# Reshaping an antibody interface on a Methanoregula response regulator

The surface this antibody covers centres on a helix near the C-terminus of its target, a response regulator receiver protein from Methanoregula. Aromatic and aliphatic side chains line the helix, with arginines at one end, a short tail at the other and a strand alongside.

Target sequence: MIHLLYVDNNPDTCTIVAALCERIGSFTVKILNSGESALEWLQTSSADAIVSEYDMQGCMNGIMLLRELRSRGTSTPFILFTANDSRTVRKKAYRYGVFSVISKASLGKKPLHRLIRTIYWAVLYTGS

Starting antibody Fv: VH: EVQLVESGGGLVQPGGSLRLSCAASGYTSNIRHFHWVRQAPGKGLEWIGGILTDNNIKIFSPKFKGRFTISADTSKNTAYLQMNSLRAEDTAVYYCARFRRFQGFDYWGQGTLVTVSS VL: DIQMTQSPSSLSASVGDRVTITCRASSSVYYFGFHWYQQKPGKAPKLLIYSVSNLASGVPSRFSGSRSGTDFTLTISSLQPEDFATYYCQQLGDWLTFGQGTKVEIK

Predicted structure:
Amino acid sequence: MIHLLYVDNNPDTCTIVAALCERIGSFTVKILNSGESALEWLQTSSADAIVSEYDMQGCMNGIMLLRELRSRGTSTPFILFTANDSRTVRKKAYRYGVFSVISKASLGKKPLHRLIRTIYWAVLYTGS
Amino acid sequence: EVQLVESGGGLVQPGGSLRLSCAASGYTSNIRHFHWVRQAPGKGLEWIGGILTDNNIKIFSPKFKGRFTISADTSKNTAYLQMNSLRAEDTAVYYCARFRRFQGFDYWGQGTLVTVSS
Amino acid sequence: DIQMTQSPSSLSASVGDRVTITCRASSSVYYFGFHWYQQKPGKAPKLLIYSVSNLASGVPSRFSGSRSGTDFTLTISSLQPEDFATYYCQQLGDWLTFGQGTKVEIK
């Protein structure tokens, strides 16, 4: 069972991801809507992988969340799942030790399948 | 002493099937991450896929998805590679390898030769 | 389908020479998952350097690894006769891939 933390302020995307994880049956998923709430939750809980949107319309975007987690010594695989995957965003994310940046560009089944595959790959490769 | 031993290789005709085994021994019992890598004669290394045995999670190189499957039996500390619809280009030495977090493939078996020839 | 470029494909050098081997990884490389392997004829590969620059157990200090952006370099500071082998890099991008290999021959 993979314990996933999913961080995204878009309720429609959160619903889609939660439903997909439930259908697959190999995930438990915690949904949080901000980077700040993710940091708070991680003080008392753990995840096998973290997926975050970049643009969360607040003080903390997904790269700031990643940077803060790494500065706290967390090596948990972190995946950005975002429509905002410009070269600048990718370069910053990889500098701070992101596992992968996945484009939401046209939210069809391809980006969701790529996300699930990438979570499996992250857990398999980094293993605990 | 940690050891990985591959078996099940041999000569097979095109279109045939083989199942390779990778038995682990030593204090690596409950190995969670088995991977298969092959090497055609005179060629480089090619990753096939891996398995996380706790969750039965598998991931494959896109090249091999559909023809090859990976499984494991944790009670025997053994991983398997099932190869179907074999072709001449599948002729290679097949290695199993243990994956370690942030250390890559730290243990390799000695390999088993698969030859696909009419 | 991500290809990693490893260069050179082969080289010949004398004992004592400094040897460098370079891999250019994909722009999406996860550098904690970048490793180097040594393979001698008829033997399985052996882990040499892990996570860019860390020596595997028992590897002599003449081996080192480094990164500049997506360019990864293996250096042998003073080549020894036992270093005759083929060297492979491995990256983790969208997929796990190996470089094509560099055969090092000693004159």

Heavy- and light-chain residues carry the prefixes H: and L:, and unprefixed residues belong to the target. Numbering runs sequentially along each chain, following no antibody scheme. Every structure and outcome here comes from computational prediction, with nothing measured at the bench.

Initially, H:Trp47, H:Ile59, L:Leu92 and L:Leu96 gather around the target's Trp121. L:Gln90 hydrogen-bonds to Tyr125, L:Tyr30 rests against Phe99, and L:Asp94 forms a salt bridge with Arg114. Each design is built from, and compared with, the working design, meaning the best one so far.

## Design 1: H:Leu52Lys/L:Ser28Gly/L:Leu92Phe/L:Gly93Glu

These four mutations are predicted to destabilize the complex greatly. In CDR-L3, L:Leu92 originally contacts Phe99, Trp121 and Tyr125, while L:Gly93 grazes Trp121. H:Leu52 lies near Val123 and Leu124, and L:Ser28 meets Tyr94. The variant cannot be placed reliably, but added bulk and charge plausibly suit this hydrophobic surface poorly.

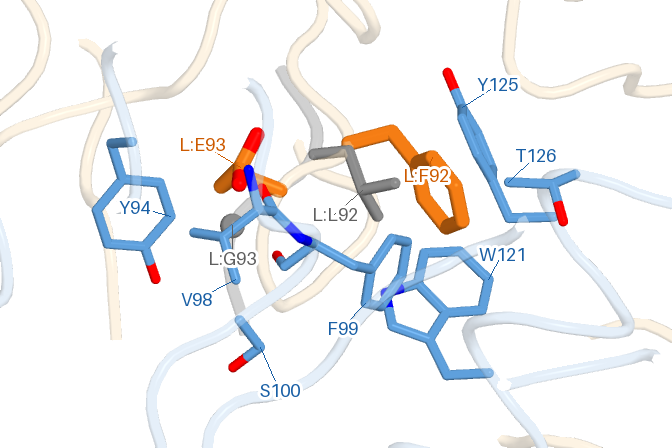
L:Leu92Phe/L:Gly93Glu, with old side chains gray, new ones orange and target residues, including Phe99, Trp121 and Tyr125, blue. The close-ups each come from a single predicted structure, whose polar contacts are dashed; the text goes by what most predictions agree on, which may be fewer bonds.

## Design 2: H:Ile51Lys/H:Ile57Phe/L:Tyr31Asn/L:Leu96Met

Predicted binding is reduced, and no dependable pose emerges. Before mutation, H:Ile57 in CDR-H2 sits against Ile2 and Tyr120, and L:Leu96 in CDR-L3 against Trp121. H:Ile51 only brushes Leu124, and L:Tyr31 has no consistent partner. Reshaping the two packed side chains may be the cost, though lysine could also disturb its own loop.

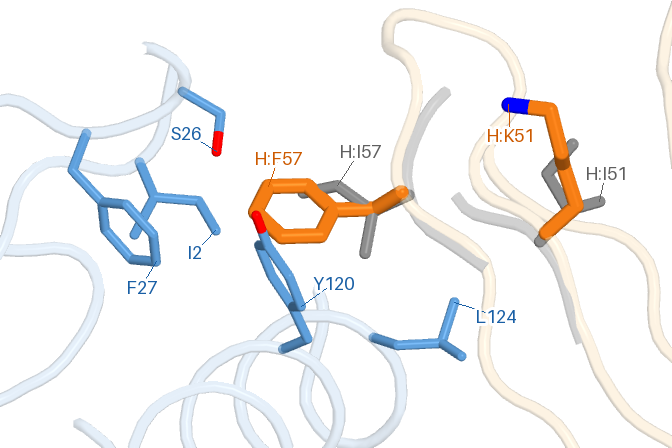
H:Ile57Phe/H:Ile51Lys with target residues Ile2, Tyr120 and Leu124.

## Design 3: L:Gly93Met/L:Leu96Met

With two methionines in CDR-L3, the modelled interface deteriorates. Both original residues border Trp121, the glycine only lightly. The new arrangement is uncertain, but there may be little room for a side chain at L:93, or flexible methionine may fit the indole ring less well than branched leucine.

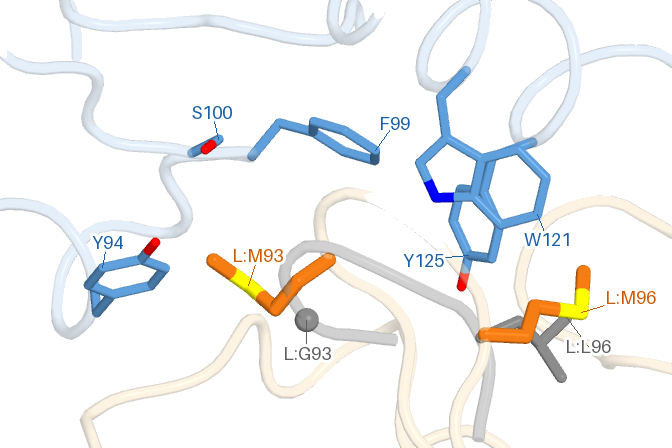
L:Leu96Met/L:Gly93Met with target residues Phe99, Trp121 and Tyr125.

## Design 4: L:Tyr30Gly/L:Tyr31Met

This CDR-L1 variant is predicted to bind much more weakly, and its position on the target is unresolved. Of the two tyrosines, only L:Tyr30 makes a steady contact, with Phe99. Losing that ring, while loosening the backbone with glycine, is the likelier cause.

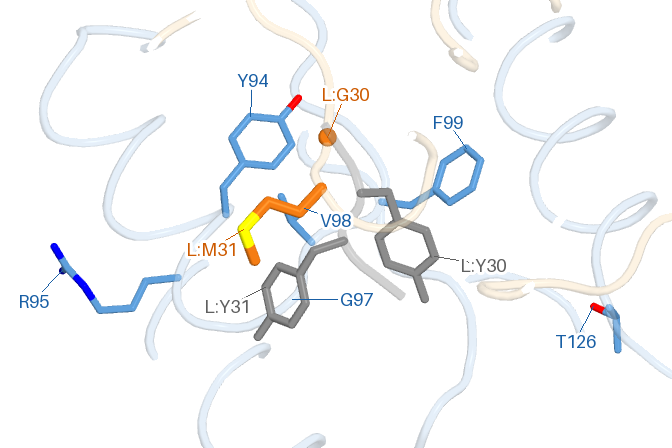
L:Tyr30Gly/L:Tyr31Met with target residues Tyr94, Gly97 and Phe99.

## Design 5: H:His35Tyr/H:Ile57Val/L:Leu92Ser/L:Leu96Lys

Predicted binding falls sharply, leaving no trustworthy pose. Two leucines that cover Trp121 become a small polar residue and a charged one, probably stripping away hydrophobic packing. H:His35 in CDR-H1, at the edge of the same tryptophan, also grows, while H:Ile57 shrinks beside Ile2 and Tyr120.

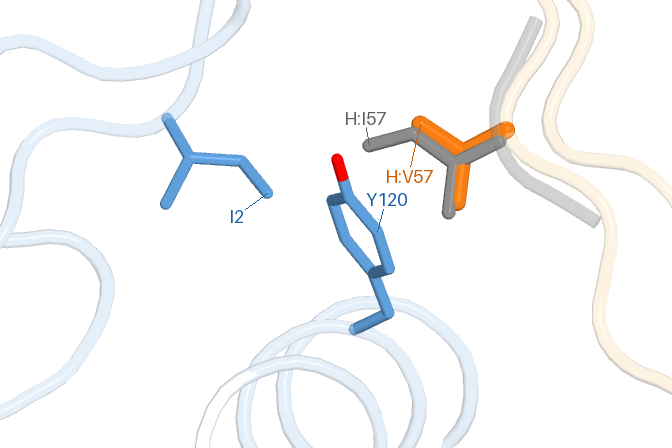
H:Ile57Val with target residues Ile2 and Tyr120.

## Design 6: H:Arg101Gln/L:Gln90Asn/L:Asp94Gln/L:Leu96Phe

Together these mutations are predicted to destabilize the complex. All alter contacts: H:Arg101 in CDR-H3 with Gly127, and the three CDR-L3 residues with Tyr125, Arg114 and Trp121, respectively. Neutral glutamine cannot keep a salt bridge, and asparagine may be too short to reach Tyr125, although the variant's structure is too uncertain to check.

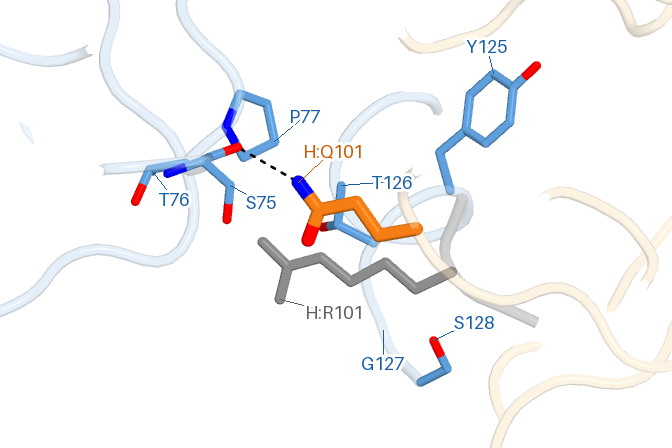
H:Arg101Gln with target residues Thr126, Gly127 and Ser128.

## Design 7: H:Asn55Val/H:Phe102Tyr

The modelled interface improves, and this becomes the working design. In CDR-H2, an asparagine that hardly reaches Met1 gives way to a valine resting on Ser26. In CDR-H3, tyrosine meets Ser75 and Thr126, where phenylalanine had no lasting contact. Elsewhere, L:Tyr31 now touches Gly97 and L:Phe32 touches Arg70. The benefit seems to come from a wider footprint around the helix, though neither mutation is tested alone.

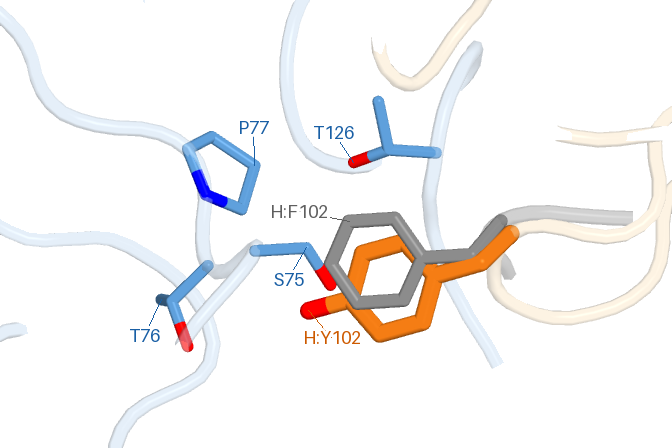
H:Phe102Tyr with target residues Ser75, Pro77 and Thr126.

## Design 8: L:Tyr31Ile

This single CDR-L1 mutation is predicted to stabilize the complex greatly, and it is carried forward. Isoleucine lies against Gly97, just as tyrosine does. The new contacts appear in the other chain, where H:His35 hydrogen-bonds to the Leu124 backbone and H:Leu52 reaches Tyr120. A more compact side chain may let the whole Fv settle better, but the local contacts alone do not explain so large a gain.

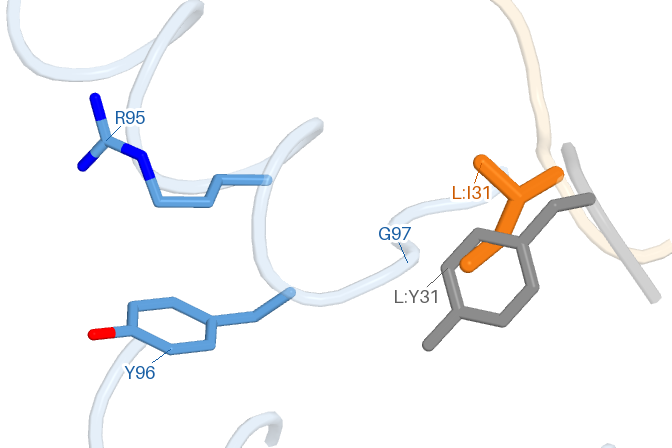
L:Tyr31Ile with target residues Arg95, Tyr96 and Gly97.

## Design 9: H:Leu52Phe/L:Leu92Lys

The pair greatly reduces predicted binding. Phenylalanine in CDR-H2 keeps Tyr120 and Leu124 but loses Val123. Lysine keeps Trp121 and Tyr125, adding a backbone hydrogen bond to the latter, but loses Phe99. Hydrogen bonds from H:His35 to Leu124 and H:Asp54 to Met1 also disappear. Gains elsewhere, including a renewed salt bridge from L:Asp94 to Arg114, do not compensate, suggesting that hydrophobic fit matters more here.

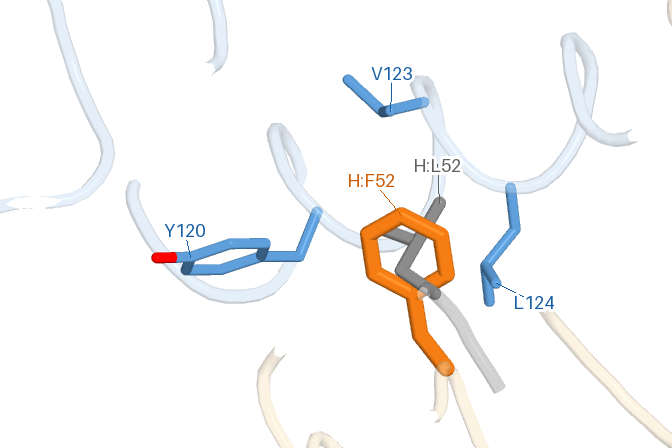
H:Leu52Phe with target residues Tyr120, Val123 and Leu124.

## Design 10: H:His33Asp/H:Ile59Leu/L:Ser28Thr/L:Phe32Leu

Here the modelled interface deteriorates severely, and the antibody shifts on the target. H:33 in CDR-H1 moves from Gly127 to Leu124, while H:59 in CDR-H2 keeps Trp121 but trades Tyr120 and Leu124 for Arg117. In CDR-L1, L:28 stays on Tyr94, but L:32 exchanges packing against Arg70 and Ser75 for a backbone hydrogen bond to Tyr125. Heavy-chain hydrogen bonds to Leu124 and Ser128 vanish too, so the damage appears widely spread.

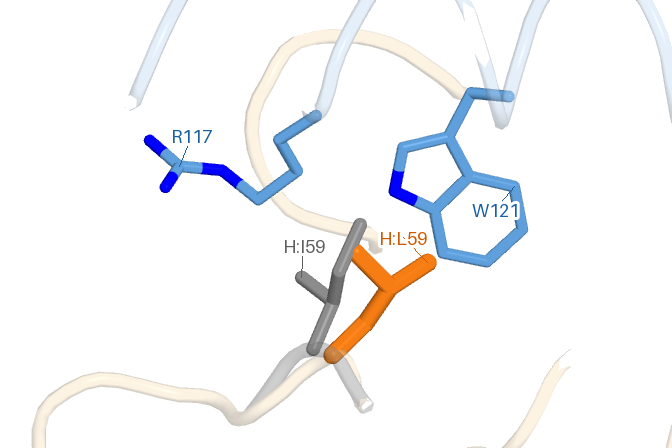
H:Ile59Leu with target residues Arg117 and Trp121.

## Design 11: L:Tyr30His

With this one mutation, the antibody is predicted to bind far more weakly. In the working design, this CDR-L1 tyrosine nestles against Val98, Phe99 and Thr126 and hydrogen-bonds to the Ser75 backbone. The variant yields no reliable pose, but smaller, more polar histidine probably cannot supply both the reach and the packing. That also fits the loss seen with glycine in design 4.

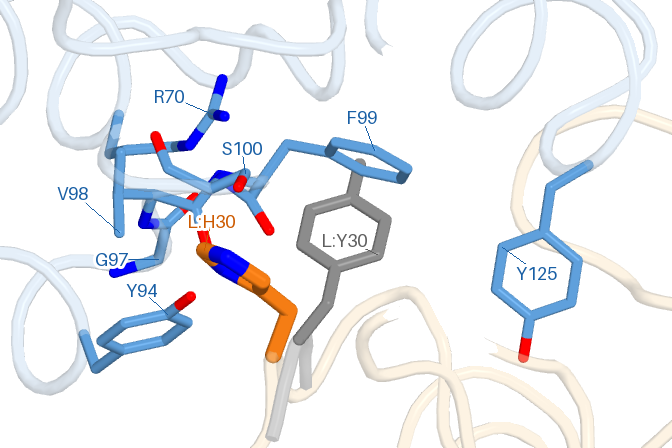
L:Tyr30His with target residues Gly97, Val98 and Phe99.

## Design 12: H:Phe34Met/H:Phe99Ala/H:Tyr102His/L:Ser28Tyr

Predicted binding is improved, and all four mutations enter the working design. L:Tyr28 adds Lys91 to the existing Tyr94 contact. In CDR-H3, alanine gives up phenylalanine's packing on Tyr125, Thr126 and Gly127, merely skimming Tyr125. H:His102 keeps Ser75 and Thr126 and hydrogen-bonds to the Ser75 backbone, but lacks tyrosine's Pro77 contact and bonds to Thr126 and Ser128. H:34 in CDR-H1 has no steady target contact either way.

Two further hydrogen bonds form, one between the backbones of H:Arg101 and Thr126 and one from L:His35 to Tyr125. A slimmer CDR-H3 may make room for them, although no single mutation can take the credit.

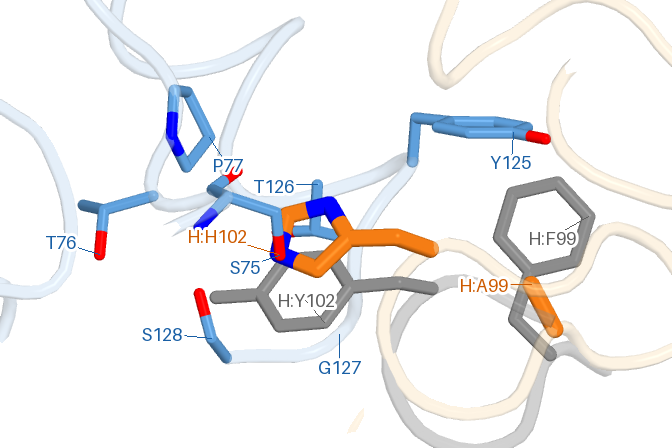
H:Tyr102His/H:Phe99Ala with target residues Ser75, Tyr125 and Thr126.

## Design 13: H:Asp54Met

This CDR-H2 mutation leaves predicted binding essentially unchanged and is not kept. Aspartate's hydrogen bond to the Met1 backbone is replaced by glancing contacts with Met1, Ile2 and Val123, while L:Gly33 gains a backbone hydrogen bond to Tyr125. Either the changes offset each other, or a bond to the chain's end contributes little.

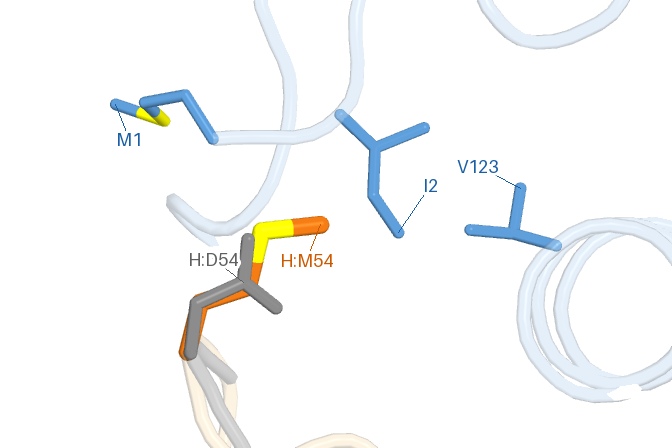
H:Asp54Met with target residues Met1, Ile2 and Val123.

## Design 14: H:His102Thr/L:Val29Tyr/L:Leu92Tyr/L:Leu96Phe

The combination is predicted to destabilize the complex strongly. Both new CDR-L3 rings retain the leucines' partners, and L:Tyr92 even hydrogen-bonds to the Phe99 backbone. H:Arg32 gains a salt bridge with Asp48, and L:29 in CDR-L1 remains at the fringe of Tyr94. However, L:Gln90 loses its bond to Tyr125, and H:Thr102 lacks histidine's bond to Ser75. The larger rings may crowd the centre, a reminder that new contacts need not mean better fit.

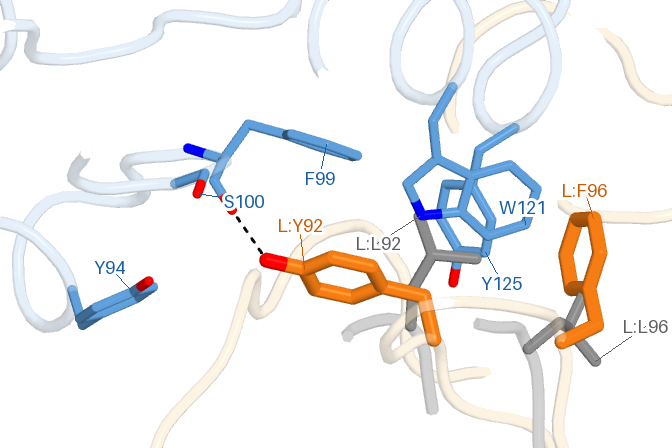
L:Leu92Tyr/L:Leu96Phe with target residues Phe99, Trp121 and Tyr125.

## Design 15: H:Leu52Glu/L:Leu96Phe

A large drop in predicted binding follows. Glutamate keeps Leu124 but loses Val123, while phenylalanine still meets Trp121 and Tyr125. Despite some new packing elsewhere, H:Val55 leaves Ser26, H:Ile59 leaves Tyr120, and the backbone bond between H:Arg101 and Thr126 breaks. Placing a carboxylate against nonpolar side chains is a likely penalty, and the bulkier ring may add to it.

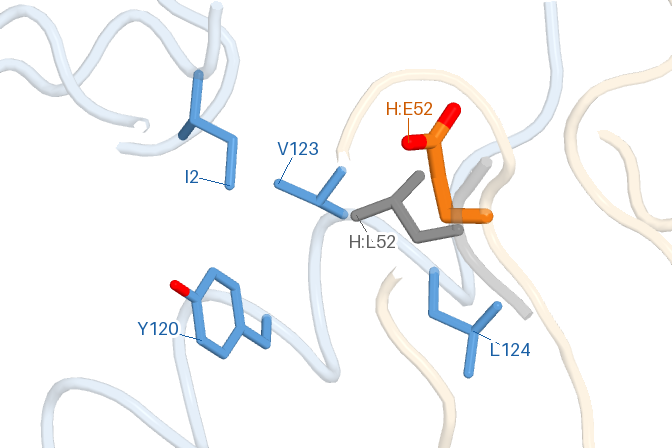
H:Leu52Glu with target residues Tyr120, Val123 and Leu124.

## Design 16: H:Ile59Leu/L:Asp94Trp

This variant is predicted to bind more weakly. Leucine preserves the CDR-H2 contacts with Tyr120, Trp121 and Leu124. In CDR-L3, aspartate's backbone hydrogen bonds to Arg117 and Trp121 give way to a tryptophan that scarcely meets Arg114 and Trp121, and L:Gln90 again loses its bond to Tyr125. This points to a disturbed CDR-L3, without excluding a cost from the leucine.

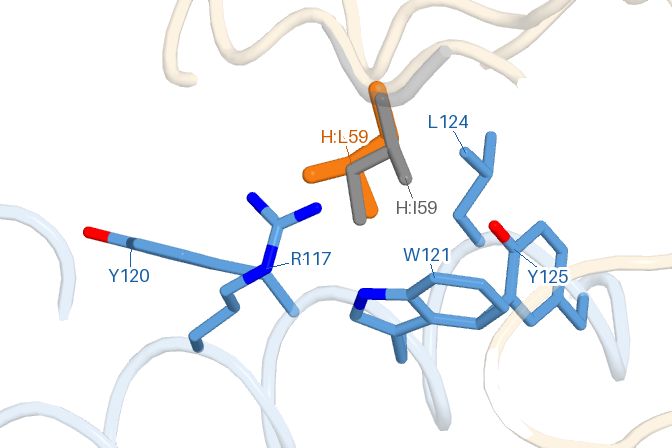
H:Ile59Leu with target residues Tyr120, Trp121 and Leu124.

## The resulting antibody

Design 12 is the best overall and is predicted to bind far more tightly than the starting Fv. It carries H:Phe34Met/H:Asn55Val/H:Phe99Ala/H:Phe102His/L:Ser28Tyr/L:Tyr31Ile.

Final sequence: VH: EVQLVESGGGLVQPGGSLRLSCAASGYTSNIRHMHWVRQAPGKGLEWIGGILTDVNIKIFSPKFKGRFTISADTSKNTAYLQMNSLRAEDTAVYYCARARRHQGFDYWGQGTLVTVSS VL: DIQMTQSPSSLSASVGDRVTITCRASSYVYIFGFHWYQQKPGKAPKLLIYSVSNLASGVPSRFSGSRSGTDFTLTISSLQPEDFATYYCQQLGDWLTFGQGTKVEIK

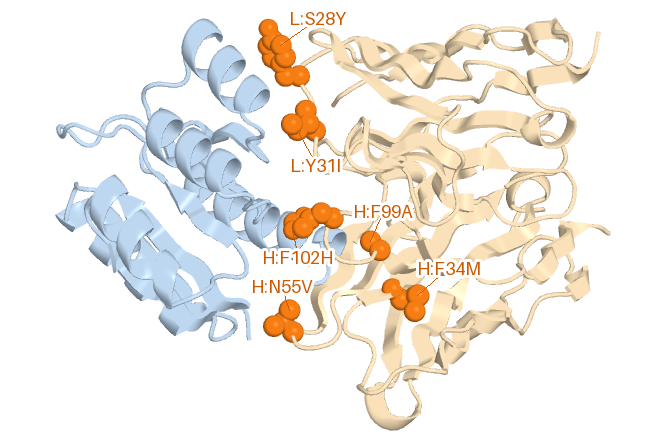
The final complex, with the target pale blue, the antibody pale orange and side chains that differ from the start as orange spheres.

## What this target wants from a binder

The predictions favor a preserved hydrophobic centre over Tyr120, Trp121, Leu124 and Tyr125. Framework H:Trp47 and the branched aliphatics H:Leu52, H:Ile57, H:Ile59, L:Leu92 and L:Leu96 supply it. Around them, L:Gln90 and L:His35 offer polar partners for Tyr125, and the CDR-L3 backbone bonds to Arg117 and Trp121.

The clearest preferences come from single mutations in CDR-L1: tyrosine over histidine at L:30, beside Phe99, and isoleucine over tyrosine at L:31, against Gly97. Other predicted gains come in groups and lie largely around the rim, with valine at H:55, tyrosine at L:28, and a polar ring at H:102 accompanied by a small residue at H:99.

The models argue against charge or aromatic bulk in place of the central leucines. Every design that replaces H:Leu52, L:Leu92 or L:Leu96 has reduced predicted binding, though always with other mutations present. They favor keeping that centre intact while extending contact to the surrounding loops and the neighbouring helix.